# A nanobody against a DUF1905 domain

A tryptophan in a glycine-rich loop is the landmark of this site on a DUF1905 domain-containing protein from Alphaproteobacteria. Neighbouring strands present a histidine and a phenylalanine, and a second loop mixes charged and hydrophobic side chains. The binder is a 115-residue nanobody.

Target sequence: MAEGFTFTARILRKEAFLPRYVVVKPEFVLGRTGSFAALVSLNGSAPFARTVHPWGKGSEAFFFNLTEPQCRKAGVDTGSVCEVRVEPLDR

Starting nanobody: QVQLQESGGGLVQAGGSLRLSCAVSGITFDDVVMYWYRQAPGKQRELVAIIYSAGLTDYADSAKGRFTISRDNTKNTVYLQMDNLKPEDTAVYYCNAMNPYNLYWGQGTQVTVSS

Here is the predicted structure of the unmutated complex.
Amino acid sequence: MAEGFTFTARILRKEAFLPRYVVVKPEFVLGRTGSFAALVSLNGSAPFARTVHPWGKGSEAFFFNLTEPQCRKAGVDTGSVCEVRVEPLDR
Amino acid sequence: QVQLQESGGGLVQAGGSLRLSCAVSGITFDDVVMYWYRQAPGKQRELVAIIYSAGLTDYADSAKGRFTISRDNTKNTVYLQMDNLKPEDTAVYYCNAMNPYNLYWGQGTQVTVSS
Repeated sequence: MAEGFTFTARILRKEAFLPRYVVVKPEFVLGRTGSFAALVSLNGSAPFARTVHPWGKGSEAFFFNLTEPQCRKAGVDTGSVCEVRVEPLDR
Repeated sequence: QVQLQESGGGLVQAGGSLRLSCAVSGITFDDVVMYWYRQAPGKQRELVAIIYSAGLTDYADSAKGRFTISRDNTKNTVYLQMDNLKPEDTAVYYCNAMNPYNLYWGQGTQVTVSS
């Protein structure tokens, strides 16, 4: 069975000095309780490594941060709606 | 209500160390990602360090190798250990707490590094 997943998401940022990020909805991270390494691709661009984190102990949603170069290479920015592919590396 | 209280700033000579603290109340500490950022006079705010709820960390390039972020969940406190301080580190240091819905701010603590 394929372990990766794909979804559409908006790239978010709470403040200009904080990283951009993508929320990973609970249905994609069922059974996970901690951070995991993954390859991420945006809009079919070259994949890059990120750590996917839970928000907290009581939260079912996860997220990962994006760097400025990662956004630039994928042609995206805060507010872009994009196809996100996540391939967990811990399998 | 949510409160973030920074402390531990002060005047220090270059090469010295300081440990900043941020005490958090009014939210479940285990449910937030904690950040330190700083702002020097006339400069834009810049991120310094992140500590995730599970304890993993990320650092800005300017902080790597010199600063360490940590958290003590029994005291609802996040720390920034700053070593080998340089005059360029002079700034007001702020902590933040973030969950999926909200971002919370502290009042800041001044760090001044003299040559």

All structures and binding effects described here come from computation, and none is an experimental result. Residues are numbered sequentially along each chain, without an antibody numbering scheme. Every change is made in the nanobody, and each mutant is compared with the template, the best design up to that point.

## 1. D31L

Asp31, in CDR1, hydrogen-bonds to the backbone of the target's Lys57 and Gly58. With leucine there, the nanobody is predicted to bind worse, and its placement on the target becomes uncertain. Leucine cannot make those side-chain bonds and may be too bulky so close to the loop.

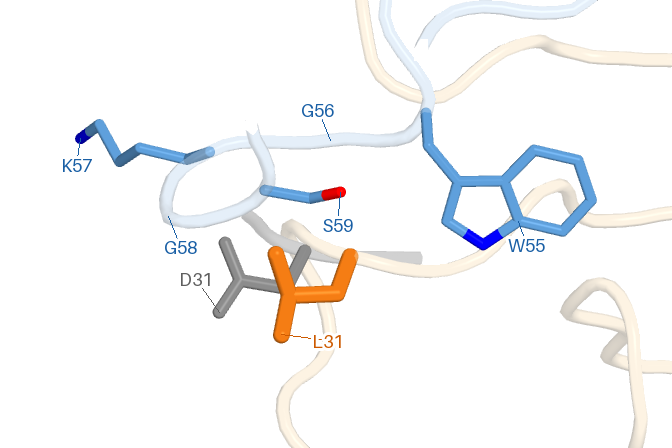
D31L beside target residues Trp55 to Ser59, with the old side chain in gray, the new one in orange and the target in blue. The close-ups each come from a single predicted structure, whose polar contacts are dashed; the text follows the consensus of the predictions, so the two can differ.

## 2. P100I

Pro100, in CDR3, rests against the target's Trp55 and makes a backbone hydrogen bond to its Lys14. The isoleucine mutant comes out far ahead in the prediction and becomes the template. Ile100 still lies against Trp55, while the bond to Lys14 passes to the nanobody's Tyr101. A branched hydrocarbon probably covers the indole well, and removing proline may also let the backbone settle more comfortably.

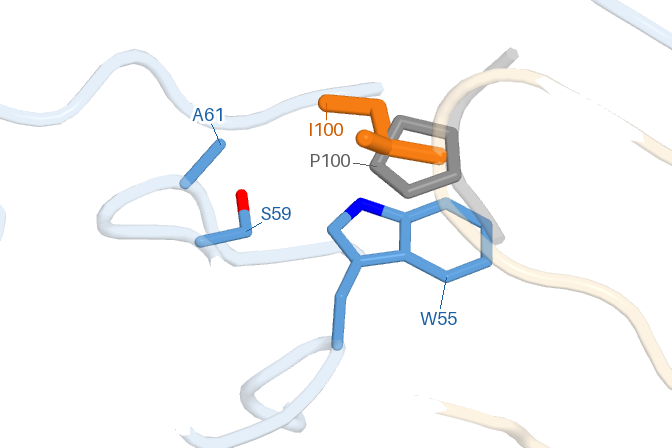
P100I with the target's Trp55, Ser59 and Ala61.

## 3. Y52L

Tyr52, in CDR2, lies against the target's His53 and Phe63 and hydrogen-bonds to its Asn65. Leucine is expected to give a much weaker binder, and no reliable complex emerges. Although hydrophobic, it lacks the flat face that likely suits these two target rings.

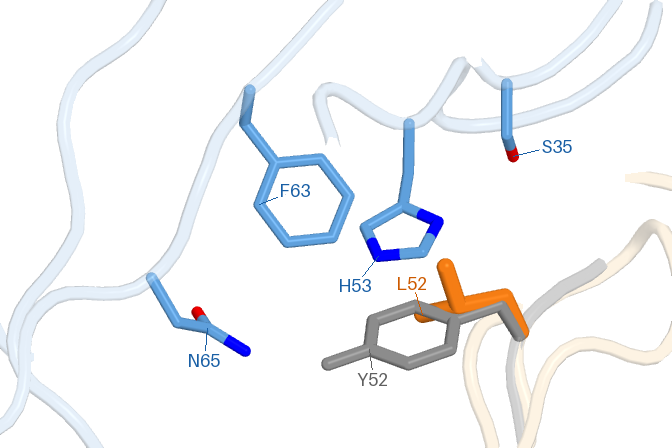
Y52L overlaid on the template's pose, near the target's Ser35, His53, Phe63 and Asn65.

## 4. N99T

Asn99, in CDR3, only grazes the target's Trp55. Threonine leaves predicted binding about the same, and the template stands. The backbones of Thr99 and Ile100 now bond to the target's Lys14 in place of Tyr101, and the framework's Arg45 forms a salt bridge with the target's Glu15. These rearrangements apparently bring no net benefit.

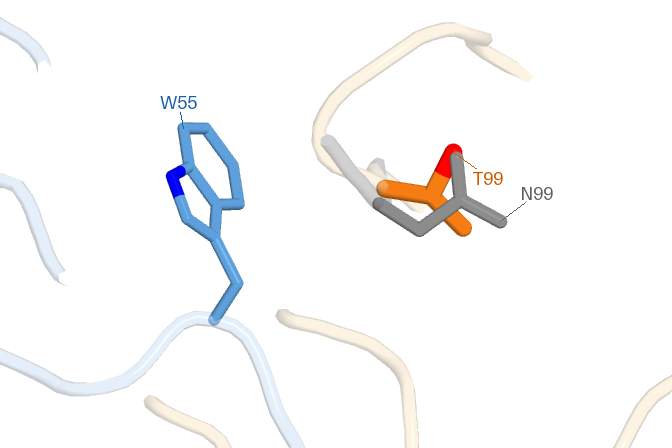
N99T next to the target's Trp55.

## 5. Y101I

Tyr101, in CDR3, meets the target through a backbone hydrogen bond to Lys14. The isoleucine mutant comes out level in the prediction and is not carried forward. It keeps that bond, and Ile100 gains one to the same lysine. A contact made by the main chain plausibly has little need of the tyrosine ring.

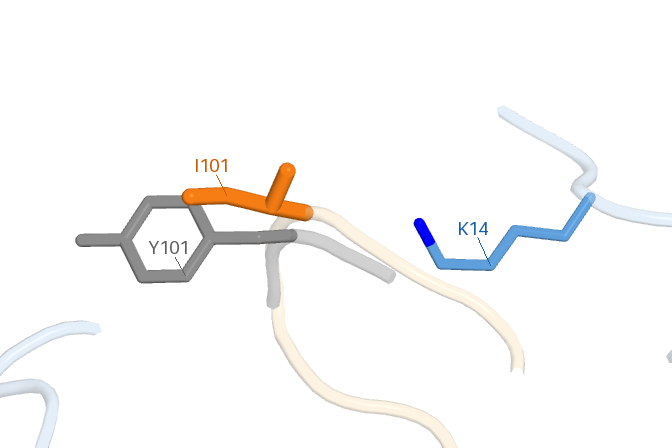
Y101I next to the target's Lys14.

## 6. Y35E + S53G + N96L

Tyr35 in CDR1 touches the target's Leu18, Ser53 in CDR2 hydrogen-bonds to the backbone of its Trp55, and Asn96 in CDR3 brushes its Phe17. Together the changes are predicted to make binding far worse, with no dependable binding geometry. A charge beside leucine and the loss of the serine hydroxyl are both plausible costs, but this mutant cannot separate the three effects.

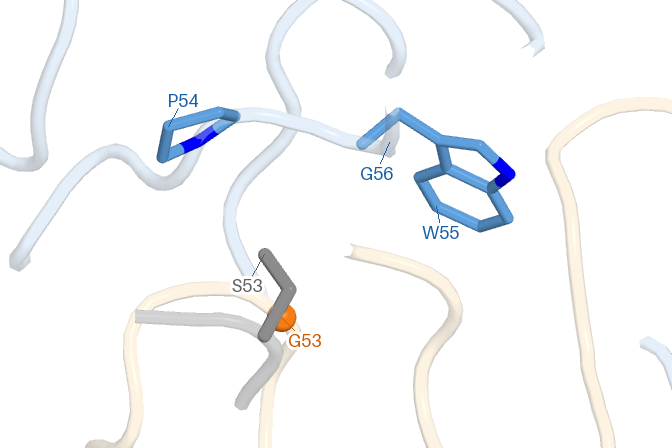
The S53G change with the target's Pro54, Trp55 and Gly56.

## 7. Y52G

Glycine removes the whole side chain of Tyr52, which contacts the target's His53, Phe63 and Asn65. The mutant falls far behind in the prediction and cannot be placed with confidence. As with leucine, the likely problem is that no ring remains to cover this aromatic patch.

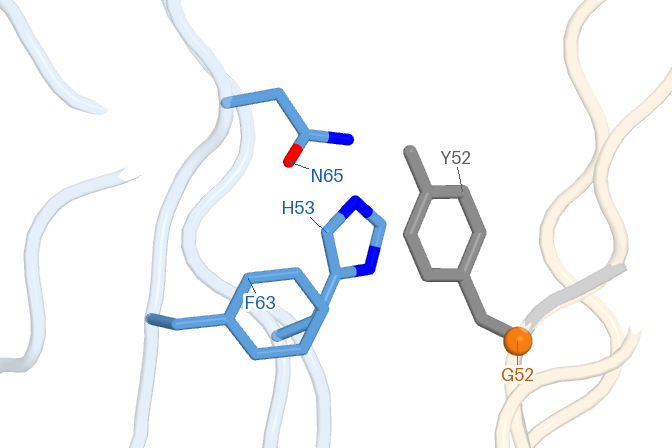
Y52G overlaid on the template's pose, with the target's His53, Phe63 and Asn65.

## 8. D58E

Asp58, in CDR2, makes only marginal contact with the target's Arg50. Lengthening it to glutamate is predicted to make the nanobody bind worse. Yet Glu58 forms a salt bridge with Arg50, so the contacts do not explain the result. In general, an exposed ion pair can cost as much in lost hydration and mobility as it returns.

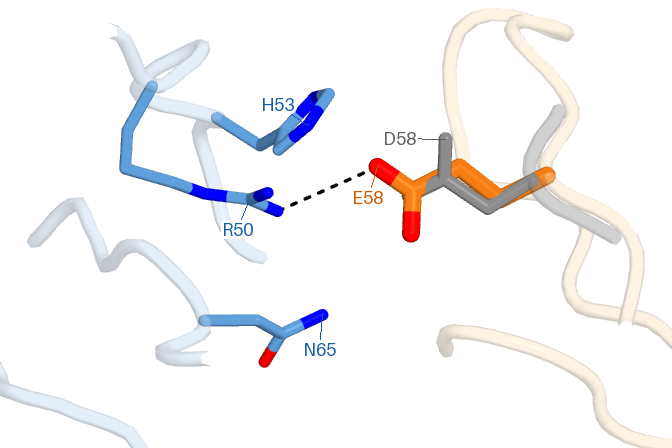
D58E with the target's Arg50, His53 and Asn65.

## 9. D30L + D31S + L56G

In CDR1, Asp30 leans on the target's Lys57, while Asp31 bonds to the backbone of Lys57 and Gly58 and touches the latter. Leu56, in CDR2, lies against the target's His53. The triple mutant is expected to be a stronger binder and becomes the template.

Leu30 makes a backbone-to-backbone hydrogen bond with Lys57, Ser31 nestles against that lysine, and Gly56 has no lasting contact. The nanobody's Val33 leaves Trp55, and the bond to Lys14 moves from Tyr101 to Ile100. CDR1 may fit the target loop more closely, though this comparison credits no single change.

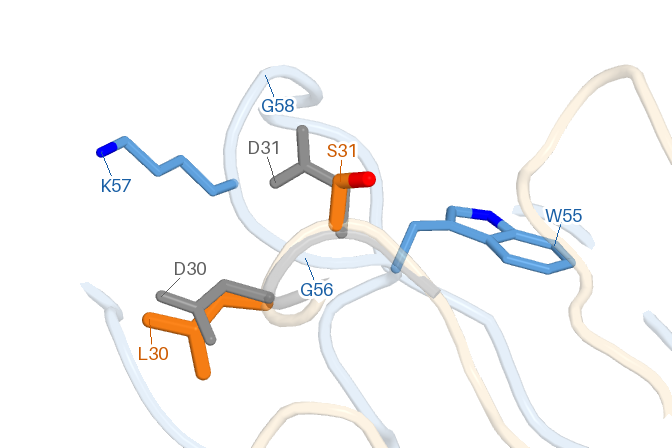
D30L and D31S beside target residues Trp55 to Gly58.

## 10. L30S + S31D + V33D

All three positions lie in CDR1: Leu30 bonds through its backbone to the target's Lys57, Ser31 touches the same residue, and Val33 contacts its Phe63. This combination comes out far behind in the prediction, with an unresolved binding mode. A carboxylate against Phe63 could be costly, as could a larger residue at 31, but their shares are unknown.

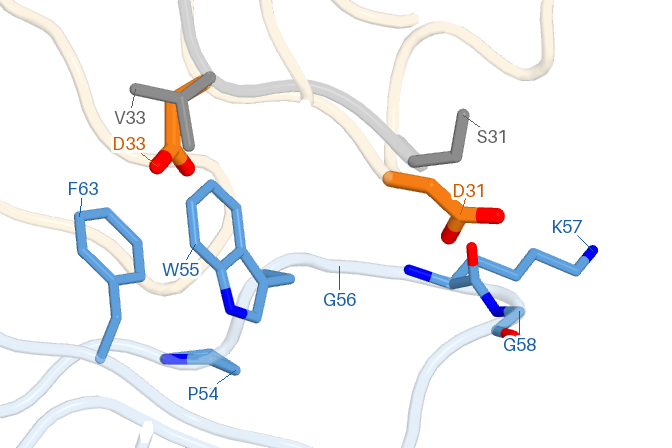
S31D and V33D overlaid on the template's pose, with target residues Pro54 to Gly58 and Phe63.

## 11. S31N

Ser31 sits against the target's Lys57. With asparagine in its place, the nanobody is predicted to bind much worse. Asn31 touches the target's Gly56 and bonds to the backbone of Lys57 and Gly58, but Leu30 loses its backbone bond to Lys57 and Ile100 its bond to Lys14. The larger side chain may make its own contacts by displacing the surrounding loops.

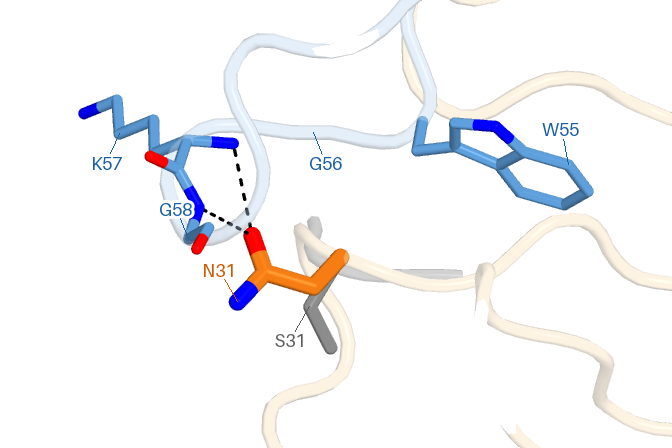
S31N beside target residues Trp55 to Gly58.

## 12. S31D

This change replaces Ser31, the neighbour of the target's Lys57, with the original aspartate. A much weaker binder is expected. Asp31 recovers its bonds to the backbone of Lys57 and Gly58, and the nanobody's Val33 again touches Trp55, so lost contacts are not the explanation. The reversal does show that serine matters in this template, perhaps because it fits without forcing a larger polar group to shed water.

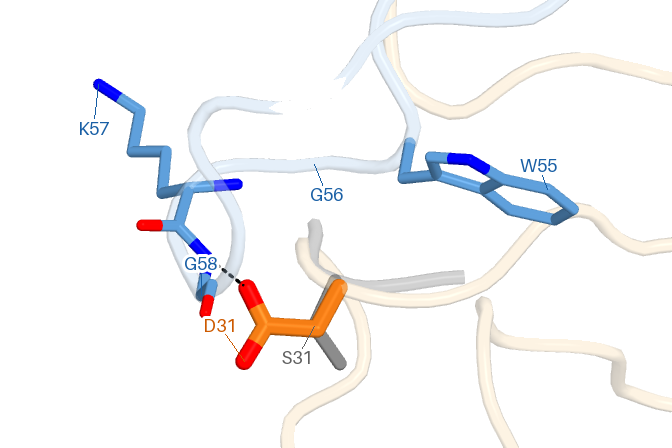
S31D beside target residues Trp55 to Gly58.

## 13. Y52F

Phenylalanine removes only the hydroxyl of Tyr52, which bonds to the target's Asn65 while the ring contacts His53 and Phe63. The mutant is predicted to bind better and becomes the template.

Phe52 keeps both ring contacts and gives up the hydrogen bond. Elsewhere, the nanobody's Tyr35 reaches Phe17 and its Leu47 reaches Leu18, while Met98 leaves Trp55 and Leu103 leaves Leu18. The ring appears to be the useful part, and the hydroxyl may have constrained its position.

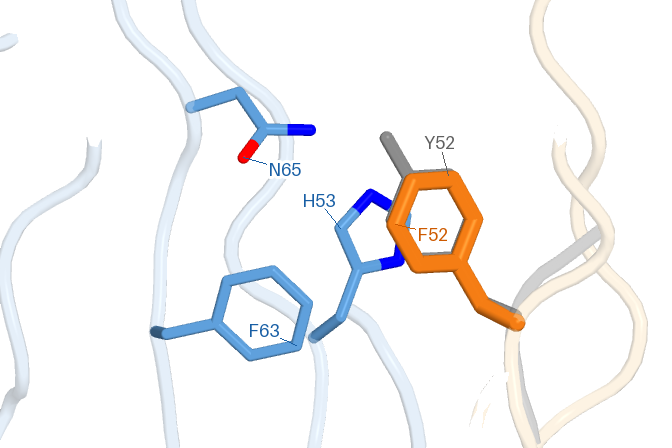
Y52F with the target's His53, Phe63 and Asn65.

## 14. F52W

Phe52 lies against the target's His53 and Phe63. Tryptophan puts the design far behind in the prediction and leaves no trustworthy pose. Aromatic character alone seems insufficient: the site probably accommodates a six-membered ring but not the wider indole.

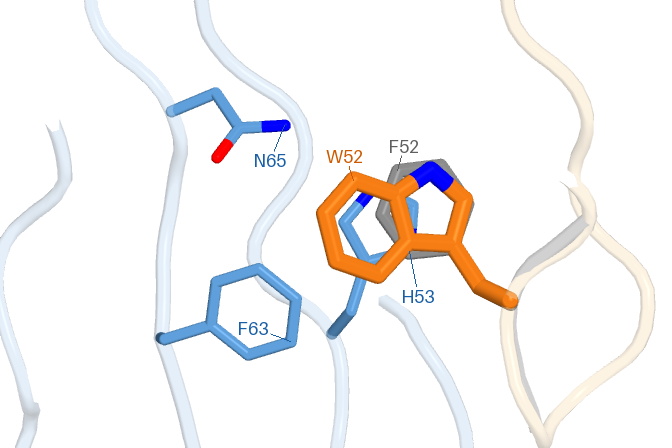
F52W overlaid on the template's pose, with the target's His53, Phe63 and Asn65.

## 15. S31W

Here tryptophan replaces the small Ser31 next to the target's Lys57. The mutant is expected to be a far weaker binder, and its position on the target is doubtful. Crowding is the likely cause, in keeping with the results for leucine, asparagine and aspartate, all larger than serine.

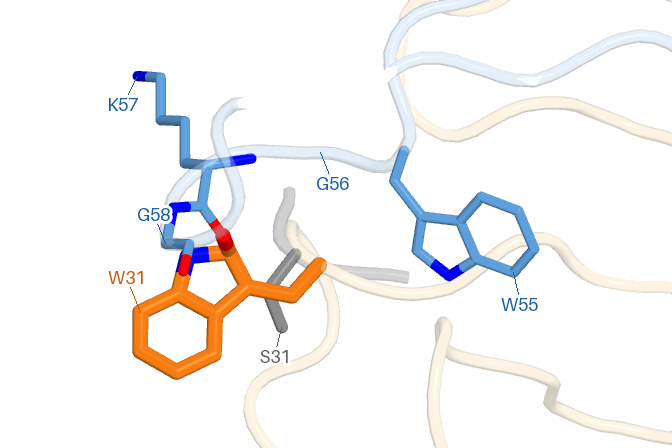
S31W beside target residues Trp55 to Gly58.

## 16. S53D

Ser53, in CDR2, hydrogen-bonds to the backbone of the target's Pro54 and Trp55. With aspartate, the nanobody is predicted to bind far worse, and no convincing complex forms. A hydroxyl can donate a hydrogen bond to a backbone carbonyl, whereas a carboxylate cannot and would probably be repelled.

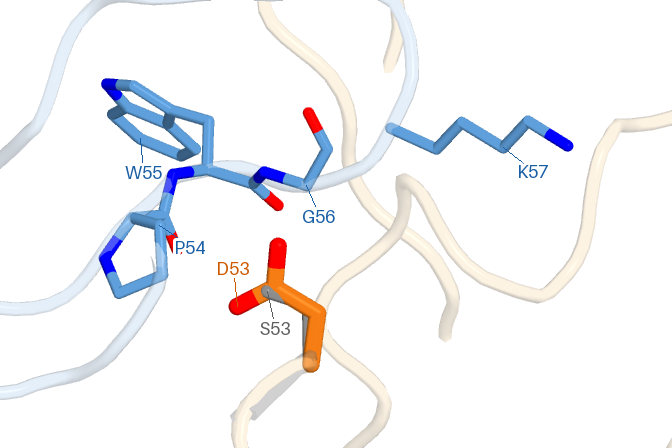
S53D overlaid on the template's pose, beside target residues Pro54 to Lys57.

## 17. D58T

Asp58 lies just within reach of the target's Arg50. The threonine mutant comes out far behind in the prediction, without a well-defined pose. So slight a contact does not account for the loss. Since glutamate also fares worse, aspartate's particular length and charge may matter, possibly for the shape of CDR2 itself.

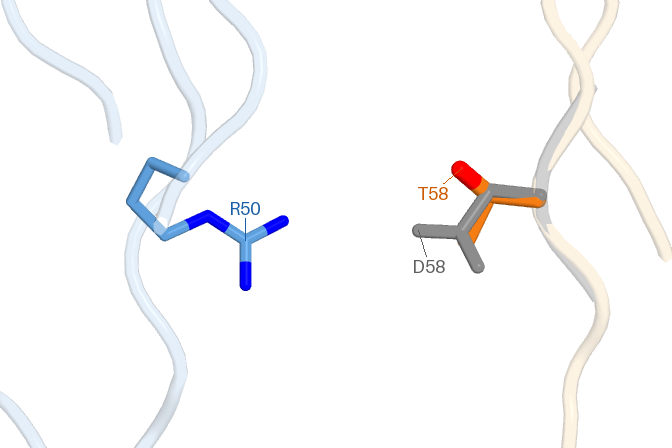
D58T overlaid on the template's pose, near the target's Arg50.

## 18. L103N

Leu103, in CDR3, rests on the target's Lys14 and Glu15. Asparagine is expected to make a much weaker binder. Asn103 still touches Lys14 and hydrogen-bonds to Glu15, but the nearby packing shifts. The nanobody's Tyr35 trades Phe17 and Leu18 for Pro19, and its Leu47 loses Leu18, while its Tyr37 gains Leu18 and a bond to the backbone of Phe17. Leucine probably supports a hydrophobic arrangement that these new contacts cannot replace.

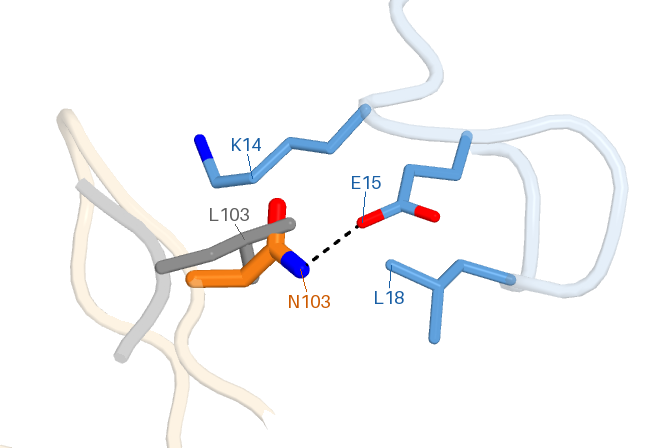
L103N with the target's Lys14, Glu15 and Leu18.

## 19. T28Y + F52L + S53D

Thr28 in CDR1 skims the target's Lys57. In CDR2, Phe52 contacts the target's His53 and Phe63, and Ser53 bonds to the backbone of Pro54 and Trp55. The mutant is predicted to bind much worse, and its orientation is uncertain. Leu52 and Asp53 each fare badly as single changes, so they could explain the result, leaving the effect of Tyr28 unknown.

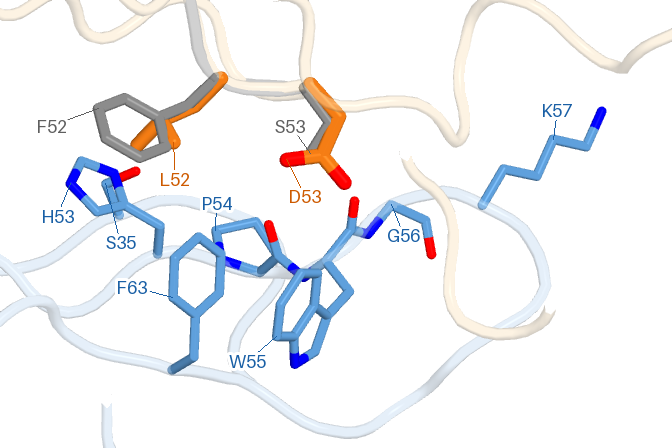
F52L and S53D overlaid on the template's pose, with the target's Ser35, His53 to Lys57, and Phe63.

## What the target asks of a binder

The best design is mutant 13, which carries D30L + D31S + Y52F + L56G + P100I. It is predicted to bind far better than the starting nanobody, and its interface is modelled with confidence.

Final nanobody: QVQLQESGGGLVQAGGSLRLSCAVSGITFLSVVMYWYRQAPGKQRELVAIIFSAGGTDYADSAKGRFTISRDNTKNTVYLQMDNLKPEDTAVYYCNAMNIYNLYWGQGTQVTVSS

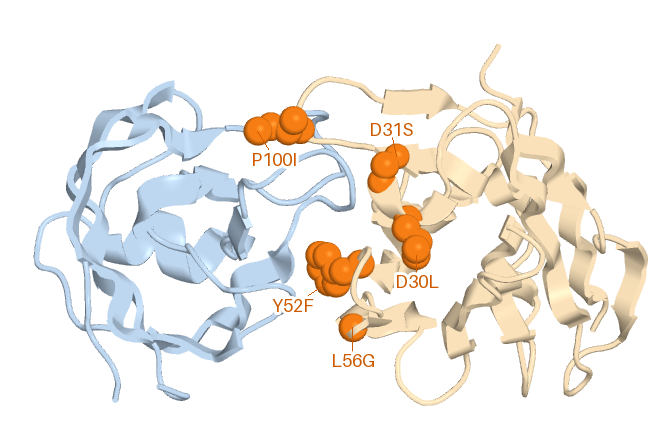
The final complex, with the target in pale blue, the nanobody in pale orange and the side chains that differ from the start as orange spheres.

The predictions favor hydrophobic side chains of the right shape on the target's aromatic surfaces. Isoleucine at nanobody position 100 covers the target's Trp55 and Val23. Phenylalanine at 52 fits against His53 and Phe63, with the nanobody's Val33 also on Phe63. Tyrosine is second best at 52, and leucine, glycine and tryptophan do poorly.

Along the target's loop from Pro54 to Gly58, the predictions favor small residues and bonds to the main chain: serine at 31, serine at 53, and a backbone bond from position 30. Leu30 and Gly56 enter the design together with Ser31, so their individual value is unsettled.

The target's other loop, from Lys14 to Pro19, is held by the nanobody's Tyr35, Tyr37, Arg45, Leu47, Met98, Leu103 and Trp105, with backbone bonds from positions 99 and 100. Most of these are not tested singly, but leucine is strongly preferred to asparagine at 103. Positions 99 and 101 each tolerate the one substitution tried.

The predictions argue against enlarging Ser31, putting a carboxylate at 53 or replacing Asp58. They also caution against judging a change by its new polar contacts: Glu58, Asn31 and Asn103 each gain a salt bridge or hydrogen bonds, and each is expected to weaken binding.